The surface that the binder covers lies near the C-terminal end of its target, a PIN domain-containing protein from Cyanophyceae. It is made of helical segments and loops, and it mixes aromatic, polar and charged side chains. The binder is a nanobody, a single antibody domain whose three variable loops, CDR1, CDR2 and CDR3, sit on a conserved framework. Every structure and outcome here comes from computation, and none from a laboratory assay.

Target sequence: MYILDTDHVSLLLEDQPRVKAKTAERARDLAITIVTVQELFNGWIGRLNDPAEANRQVILYTKLSTVVRYVKKTVVLDFDEFADRQFRQMLTTYPQLRKNRLQKDMRIASIALALDATVVTRNYRDFSQVPNLRFEDWSVEDNF

Starting nanobody: EVQLVESGGGLVQAGGSLRLSCVASGISLGNGPLAWYRQPPGNERDWVATIYGGETYYADSVKGRFTVSRDNAKNTLYLQMNSLEPEDTATYYCWDNRRSIWGQGTLVTVSS

Modelled complex:
Amino acid sequence: MYILDTDHVSLLLEDQPRVKAKTAERARDLAITIVTVQELFNGWIGRLNDPAEANRQVILYTKLSTVVRYVKKTVVLDFDEFADRQFRQMLTTYPQLRKNRLQKDMRIASIALALDATVVTRNYRDFSQVPNLRFEDWSVEDNF
Amino acid sequence: EVQLVESGGGLVQAGGSLRLSCVASGISLGNGPLAWYRQPPGNERDWVATIYGGETYYADSVKGRFTVSRDNAKNTLYLQMNSLEPEDTATYYCWDNRRSIWGQGTLVTVSS
Repeated sequence: MYILDTDHVSLLLEDQPRVKAKTAERARDLAITIVTVQELFNGWIGRLNDPAEANRQVILYTKLSTVVRYVKKTVVLDFDEFADRQFRQMLTTYPQLRKNRLQKDMRIASIALALDATVVTRNYRDFSQVPNLRFEDWSVEDNF
Repeated sequence: EVQLVESGGGLVQAGGSLRLSCVASGISLGNGPLAWYRQPPGNERDWVATIYGGETYYADSVKGRFTVSRDNAKNTLYLQMNSLEPEDTATYYCWDNRRSIWGQGTLVTVSS
């Protein structure tokens, strides 16, 4: 199972060629988390509420509609009691992961560890810090 | 056969330096994410450093003292460790993230 992070979902919805090809290749084994859904909606709602964007409402609502269509056709993994237990145990064992800026990524990582899944991300700095977590970057070419 | 083999560990006095090597065989390390972890006696493995492409990342406890690097011609990952402290005493492991493989480890002991 492959879990796309928020950045990779944004790349996919922008038709980035490598991400689009990789998601098509792995289509039967893709998911996103509810944390990514939260981040995507927060991003577009924030822009819709920004007075500086007042003359771009049709474009912004079109982008929001695109997110809604994607979420409706995609497996969305919950942050349930099992994921929360993994998350709390991880923060107890590795106190350096308690930083506020890491909390969304650590919730994604906890879901991925619980399911023995691979996180698809460009955020190597944060996900590198989680022992035994697999991650890939579908925006770059493999060197094999 | 695919394996990672660490070397360069040993006993060193505080303030000293060591260079660890991790040689891959049966695979090319390439530009994929590679990491160093360490396991202090009686504790869990802690992340030390990551190299991915041309970017490097470090745990706060080693930043400024340790340098991770890669030599693709030698298929080798390095960890240069300077200003060593007794708290750096651990078994050091290299990790190939893409293939989910660990090396066997090399012991570093820092005496005061």

Residues are numbered sequentially along each chain, not by an antibody scheme. Each design makes one substitution in the best design so far and is compared with it. At the outset that is the starting nanobody, which cannot be placed on the target with confidence.

The first design makes the substitution G30M in CDR1, at a glycine with no reliable contacts to go on. Predicted affinity is lower. The placement stays uncertain, so contacts cannot explain the result. In general, replacing glycine restricts the shapes a loop can take, which may be a cost here.

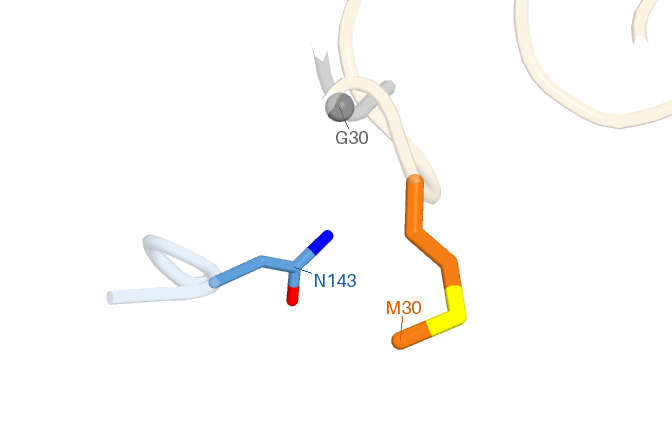
G30M near target N143, with the old side chain in gray, the new one in orange and target residues in blue, as in all the close-ups. Here and below, any dashes link polar atoms that lie close in one sampled model; the text follows the consensus of the predictions, so the two can differ.

Next, R98Y exchanges a flexible, positively charged CDR3 side chain for an aromatic ring. The arginine has no established partner at this stage. This design also has lower predicted affinity than the start. Its position on the target is still unresolved, and nothing shows what the tyrosine might touch.

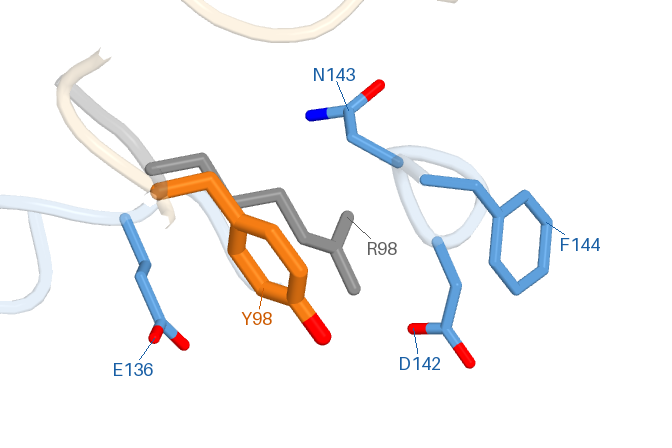
R98Y with target E136, D142, N143 and F144.

R99Y makes the same exchange at the neighboring arginine, whose contacts are equally unknown. Again, predicted affinity falls. Tyrosine is common in antibody interfaces, but adding one at either CDR3 position fails to settle this nanobody on its target.

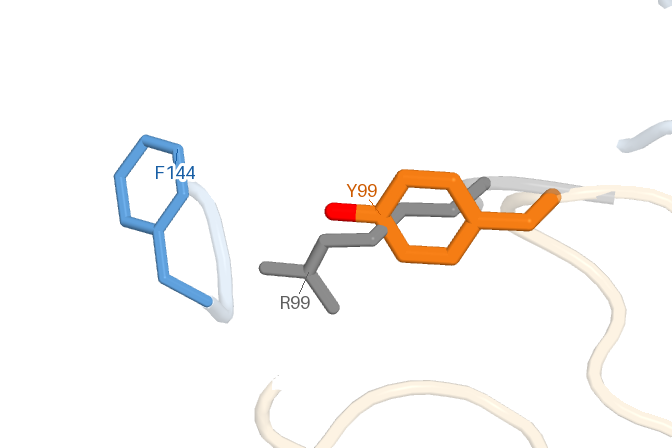
R99Y with target F144.

In CDR2, Y52L replaces a tyrosine, so far without dependable contacts, with a smaller aliphatic side chain. The result is lower predicted affinity. Leucine keeps some hydrophobic bulk while giving up the ring and hydroxyl, but the complex is too uncertain to say whether that is the cause.

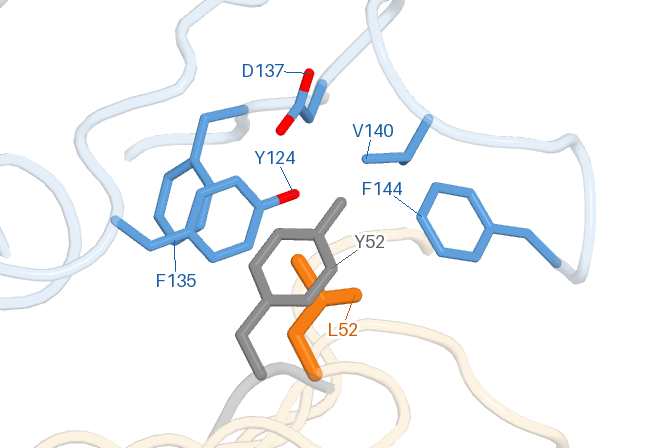
Y52L with target Y124, F135, D137, V140 and F144.

P33I puts a branched hydrophobic residue in place of a CDR1 proline, whose partners are also undefined. Predicted affinity comes out lower, and no trustworthy arrangement emerges. Proline constrains the backbone, so the loop may miss that restraint. The starting nanobody remains the best design so far.

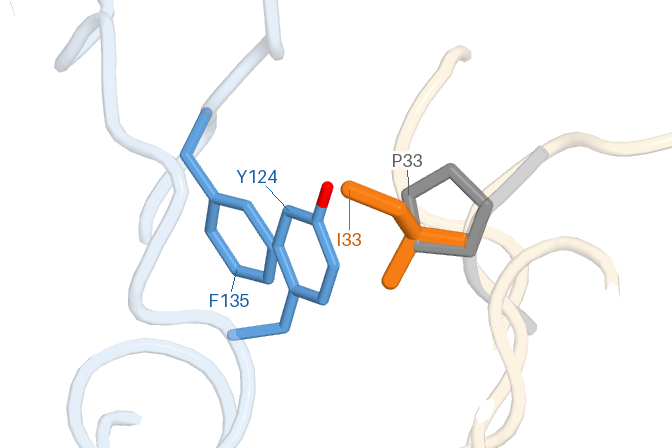
P33I with target Y124 and F135.

Y57T shrinks another CDR2 tyrosine with no known contacts to a small polar residue. Predicted affinity is higher, and the nanobody now takes up a well-defined position. T57 rests against target Y124 and R125. A plausible reading is that threonine fits beside these two large side chains where a ring would crowd them. Y57T is carried forward, and from here on there are contacts to reason from.

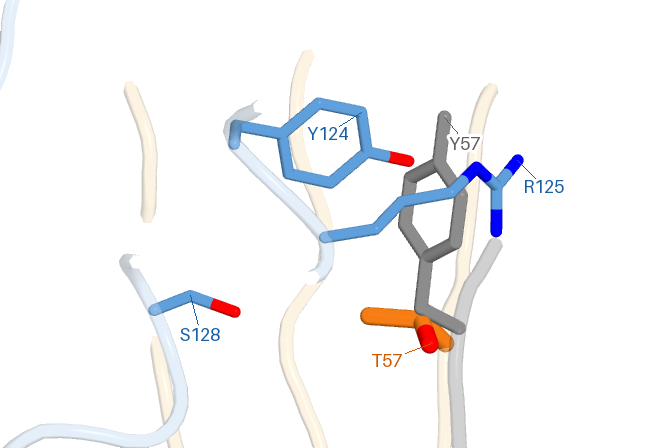
Y57T with target Y124, R125 and S128.

In this arrangement, binder Y52 lies against the target's aromatic Y124 and F135. The next design replaces it with lysine, Y52K. Predicted affinity is much lower, and the complex becomes uncertain again. A flexible, charged chain is probably a poor stand-in for a flat ring among other rings. Leucine also fared worse here in the starting nanobody, which suggests that hydrophobic bulk alone is not enough.

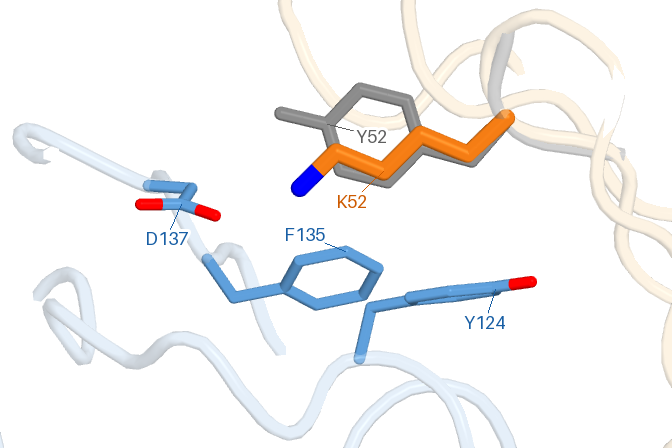
Y52K laid onto the earlier design's pose, with target Y124, F135 and D137.

N97M changes a CDR3 asparagine that hydrogen bonds to the backbone of target L133 and F135 and also contacts R134 and F135. The design loses a great deal of predicted affinity, along with its defined placement. An asparagine amide can both donate and accept hydrogen bonds, making it a natural partner for exposed backbone. Methionine has no comparable polar group, so it likely leaves that backbone unsatisfied.

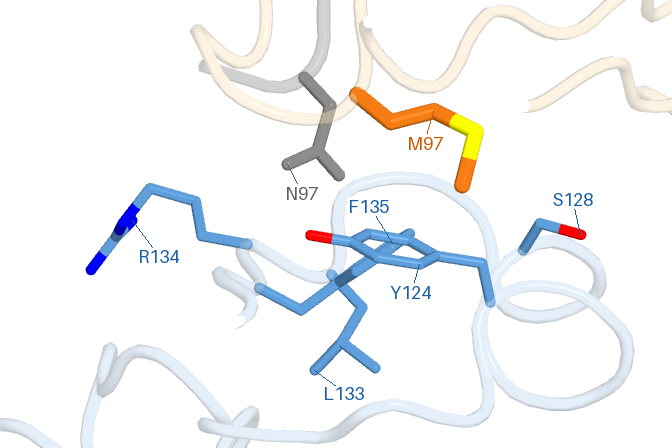
N97M with target Y124, S128, L133, R134 and F135.

E55K reverses a charge in CDR2, where the glutamate touches target Y124 and forms a salt bridge with target R125. Predicted affinity rises. K55 keeps the contact with Y124, while the salt bridge is gone. The contacts do not explain the gain, although lysine's long hydrocarbon stem may suit the tyrosine ring. A salt bridge in a model is not necessarily worth preserving, since charged groups also interact well with water. E55K joins Y57T in the best design so far.

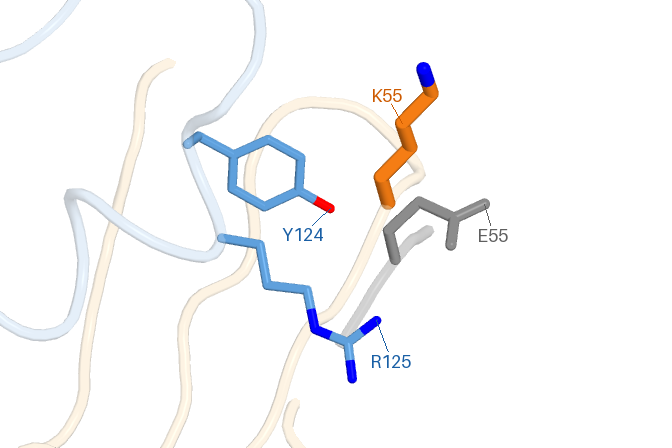
E55K with target Y124 and R125.

Y58W enlarges a CDR2 aromatic residue that has no consistent contact with the target. This design has higher predicted affinity. Yet W58 only grazes target R125, and binder T50 loses its contact with target Y124. So little direct contact hardly accounts for the improvement, and the larger ring may instead act by adjusting how CDR2 sits. Y58W is kept as well.

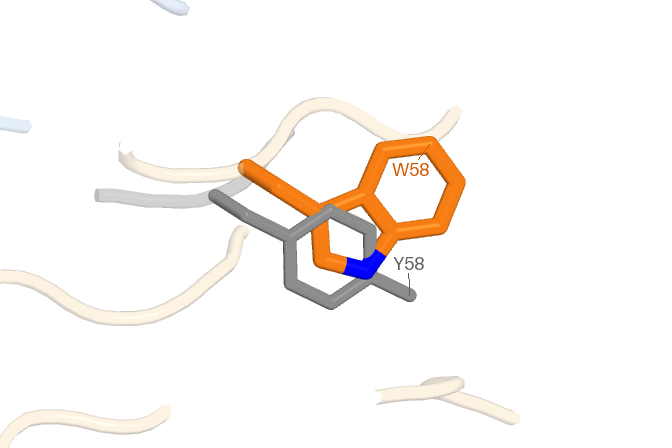
Y58W, with no target residue close enough to be drawn.

At the base of CDR3, W95 leans on target N132, and W95Y gives it a smaller ring bearing a hydroxyl. Predicted affinity drops sharply. Y95 still touches N132 and adds hydrogen bonds to the backbone of target N132 and L133. Elsewhere, the backbone of binder W58 bonds to target R125, and binder R98 reaches target E136.

Binder N97, however, loses its original hydrogen bonds to L133 and F135 and its contact with R134, and instead bonds to F135 through its own backbone. The tyrosine may be competing with the asparagine for the same stretch of target. New hydrogen bonds are best judged together with whatever they displace.

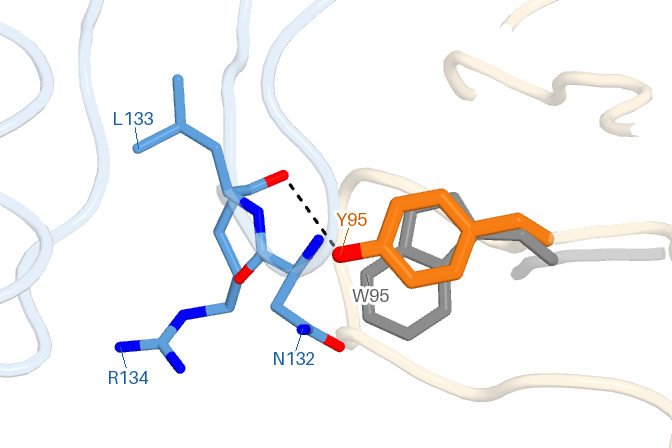
W95Y with target N132, L133 and R134.

In the best design so far, binder R98 lies against F144, the target's C-terminal residue. R98L replaces it with a shorter, uncharged side chain. Predicted affinity is far lower. L98 no longer reaches F144 and merely brushes target R134. Arginine's length and flat, charged tip suit contact with an aromatic ring, and leucine offers neither.

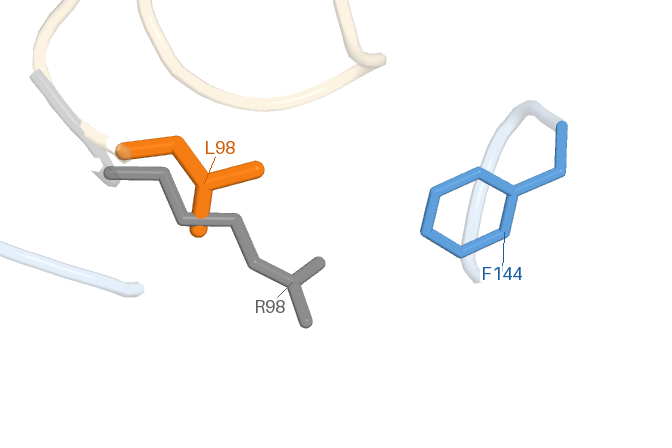
R98L with target F144.

R98F offers an aromatic ring in place of the same arginine, opposite target F144. Here too the loss of predicted affinity is large. F98 does keep the contact with F144, but neighboring binder N97 no longer nestles against target F135. Touching F144 is evidently not sufficient. Arginine's charge or flexibility may matter on this acidic stretch of the target, which would also fit the earlier result with tyrosine.

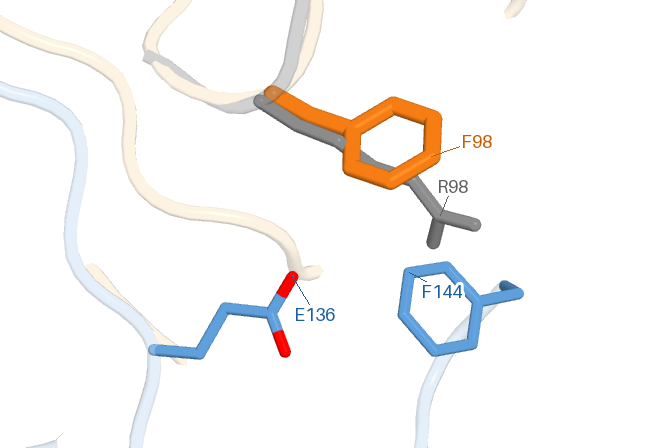
R98F with target E136 and F144.

P33R introduces a long, charged side chain where the CDR1 proline sits against target F135. Predicted affinity falls steeply, and the nanobody can no longer be placed reliably. Although the target has acidic residues nearby, the added positive charge brings no net benefit. Together with the isoleucine result, this suggests that the position favors proline's compact shape or its hold on the backbone.

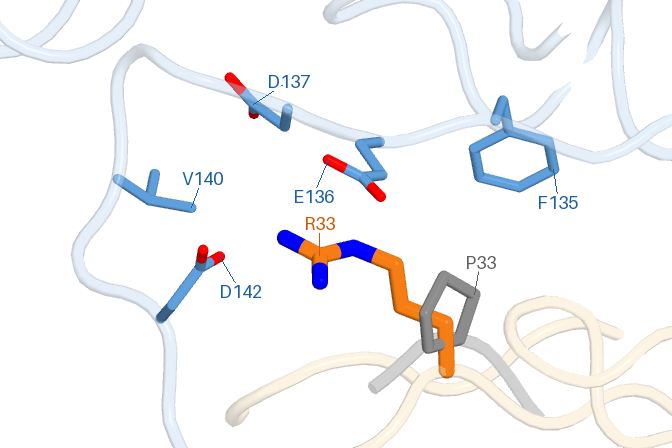
P33R laid onto the earlier design's pose, with target F135, E136, D137, V140 and D142.

In CDR3, S100 forms a hydrogen bond with target R134, and S100Q lengthens it into an amide. Predicted affinity is essentially unchanged. Q100 touches R134 without the hydrogen bond, while binder N97 loses its own contact with that arginine. The gains and losses may roughly cancel, and the substitution is not carried forward.

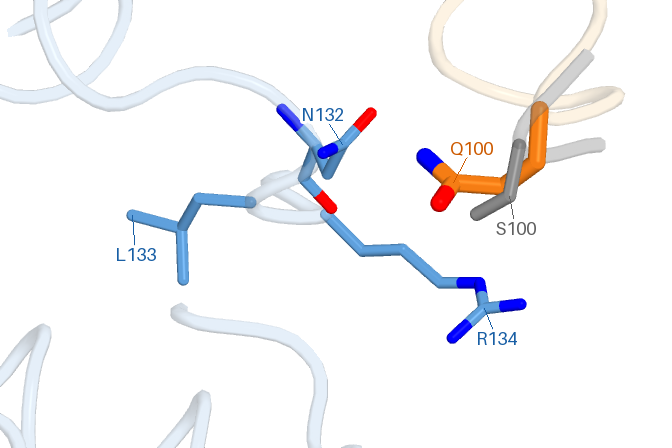
S100Q with target N132, L133 and R134.

S100N replaces the same serine, the hydrogen-bond partner of target R134, with an amide one carbon shorter than glutamine. This time predicted affinity is higher. N100 gives up the bond to R134 and settles against target N132. Farther away, framework residue Y37 of the binder gains hydrogen bonds to the backbone of target Q129 and V130, and the backbone of binder W58 bonds to target R125.

The shorter amide may let the whole nanobody seat more closely, in a way that glutamine does not. Neither result suggests that the serine's hydrogen bond is essential. S100N becomes part of the best design so far.

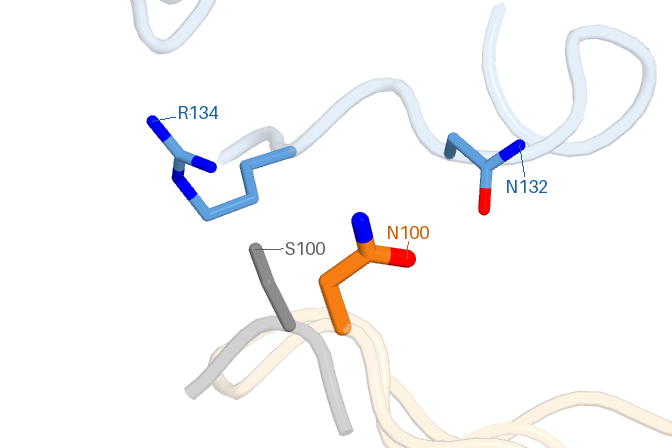
S100N with target N132 and R134.

R98S puts a small polar residue in place of the arginine that still contacts target F144. The outcome is lower predicted affinity. S98 falls short of F144 and only skims target R134, and the backbone bond from binder W58 to target R125 disappears. Polarity without reach or charge seems unable to replace arginine, so R98 stays.

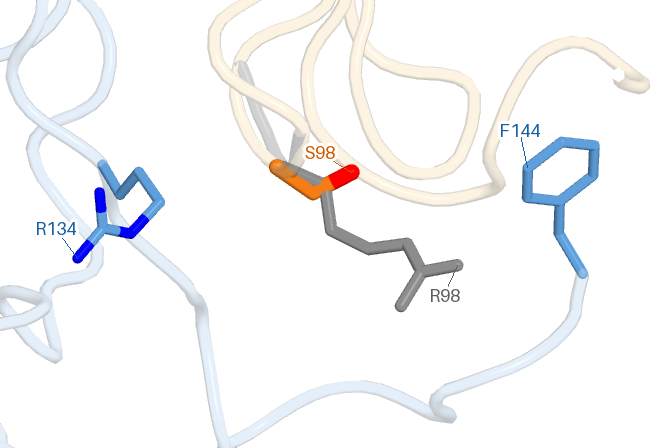
R98S with target R134 and F144.

The best design overall therefore carries E55K, Y57T, Y58W and S100N. Its predicted affinity is far higher than that of the starting nanobody, and its interface is modelled with confidence.

Final nanobody: EVQLVESGGGLVQAGGSLRLSCVASGISLGNGPLAWYRQPPGNERDWVATIYGGKTTWADSVKGRFTVSRDNAKNTLYLQMNSLEPEDTATYYCWDNRRNIWGQGTLVTVSS

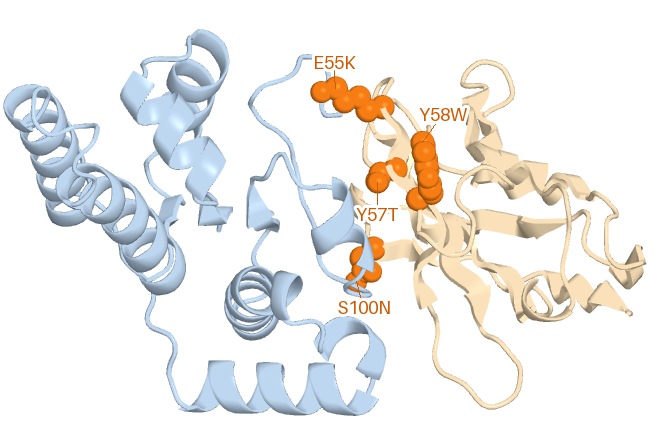
The final complex, with the target in pale blue, the binder in pale orange and the side chains that differ from the start as orange spheres.

For this target, the predictions favor a binder that combines aromatic packing with hydrogen bonds to exposed backbone. Around target Y124 and R125, they prefer a small threonine at binder position 57, lysine over glutamate at 55, and tryptophan at 58, whose contribution may be indirect. Target F135 is best met by a compact proline at 33 and a tyrosine at 52, which also touches target Y124 and bonds to the backbone of target D137. Along target P131 to F135, the favored residues are a broad tryptophan at 95, an asparagine at 97 to bond with the backbone, and another short amide at 100. Target F144 is best paired with a long, positively charged arginine at 98.

The framework also shares in the modelled interface, although no design tests it. Binder Y37 bonds to the backbone of target S128, Q129 and V130, W47 lies along the helix bearing target R125, D60 forms a salt bridge with that arginine, and W102 meets target P131 and N132.

The predictions argue against losing the proline at 33 or the ring at 52, restoring the bulky tyrosine at 57, or putting an uncharged residue at 98. They also disfavor changes that disturb the hold of binder N97 on the target backbone, even when those changes bring new hydrogen bonds of their own.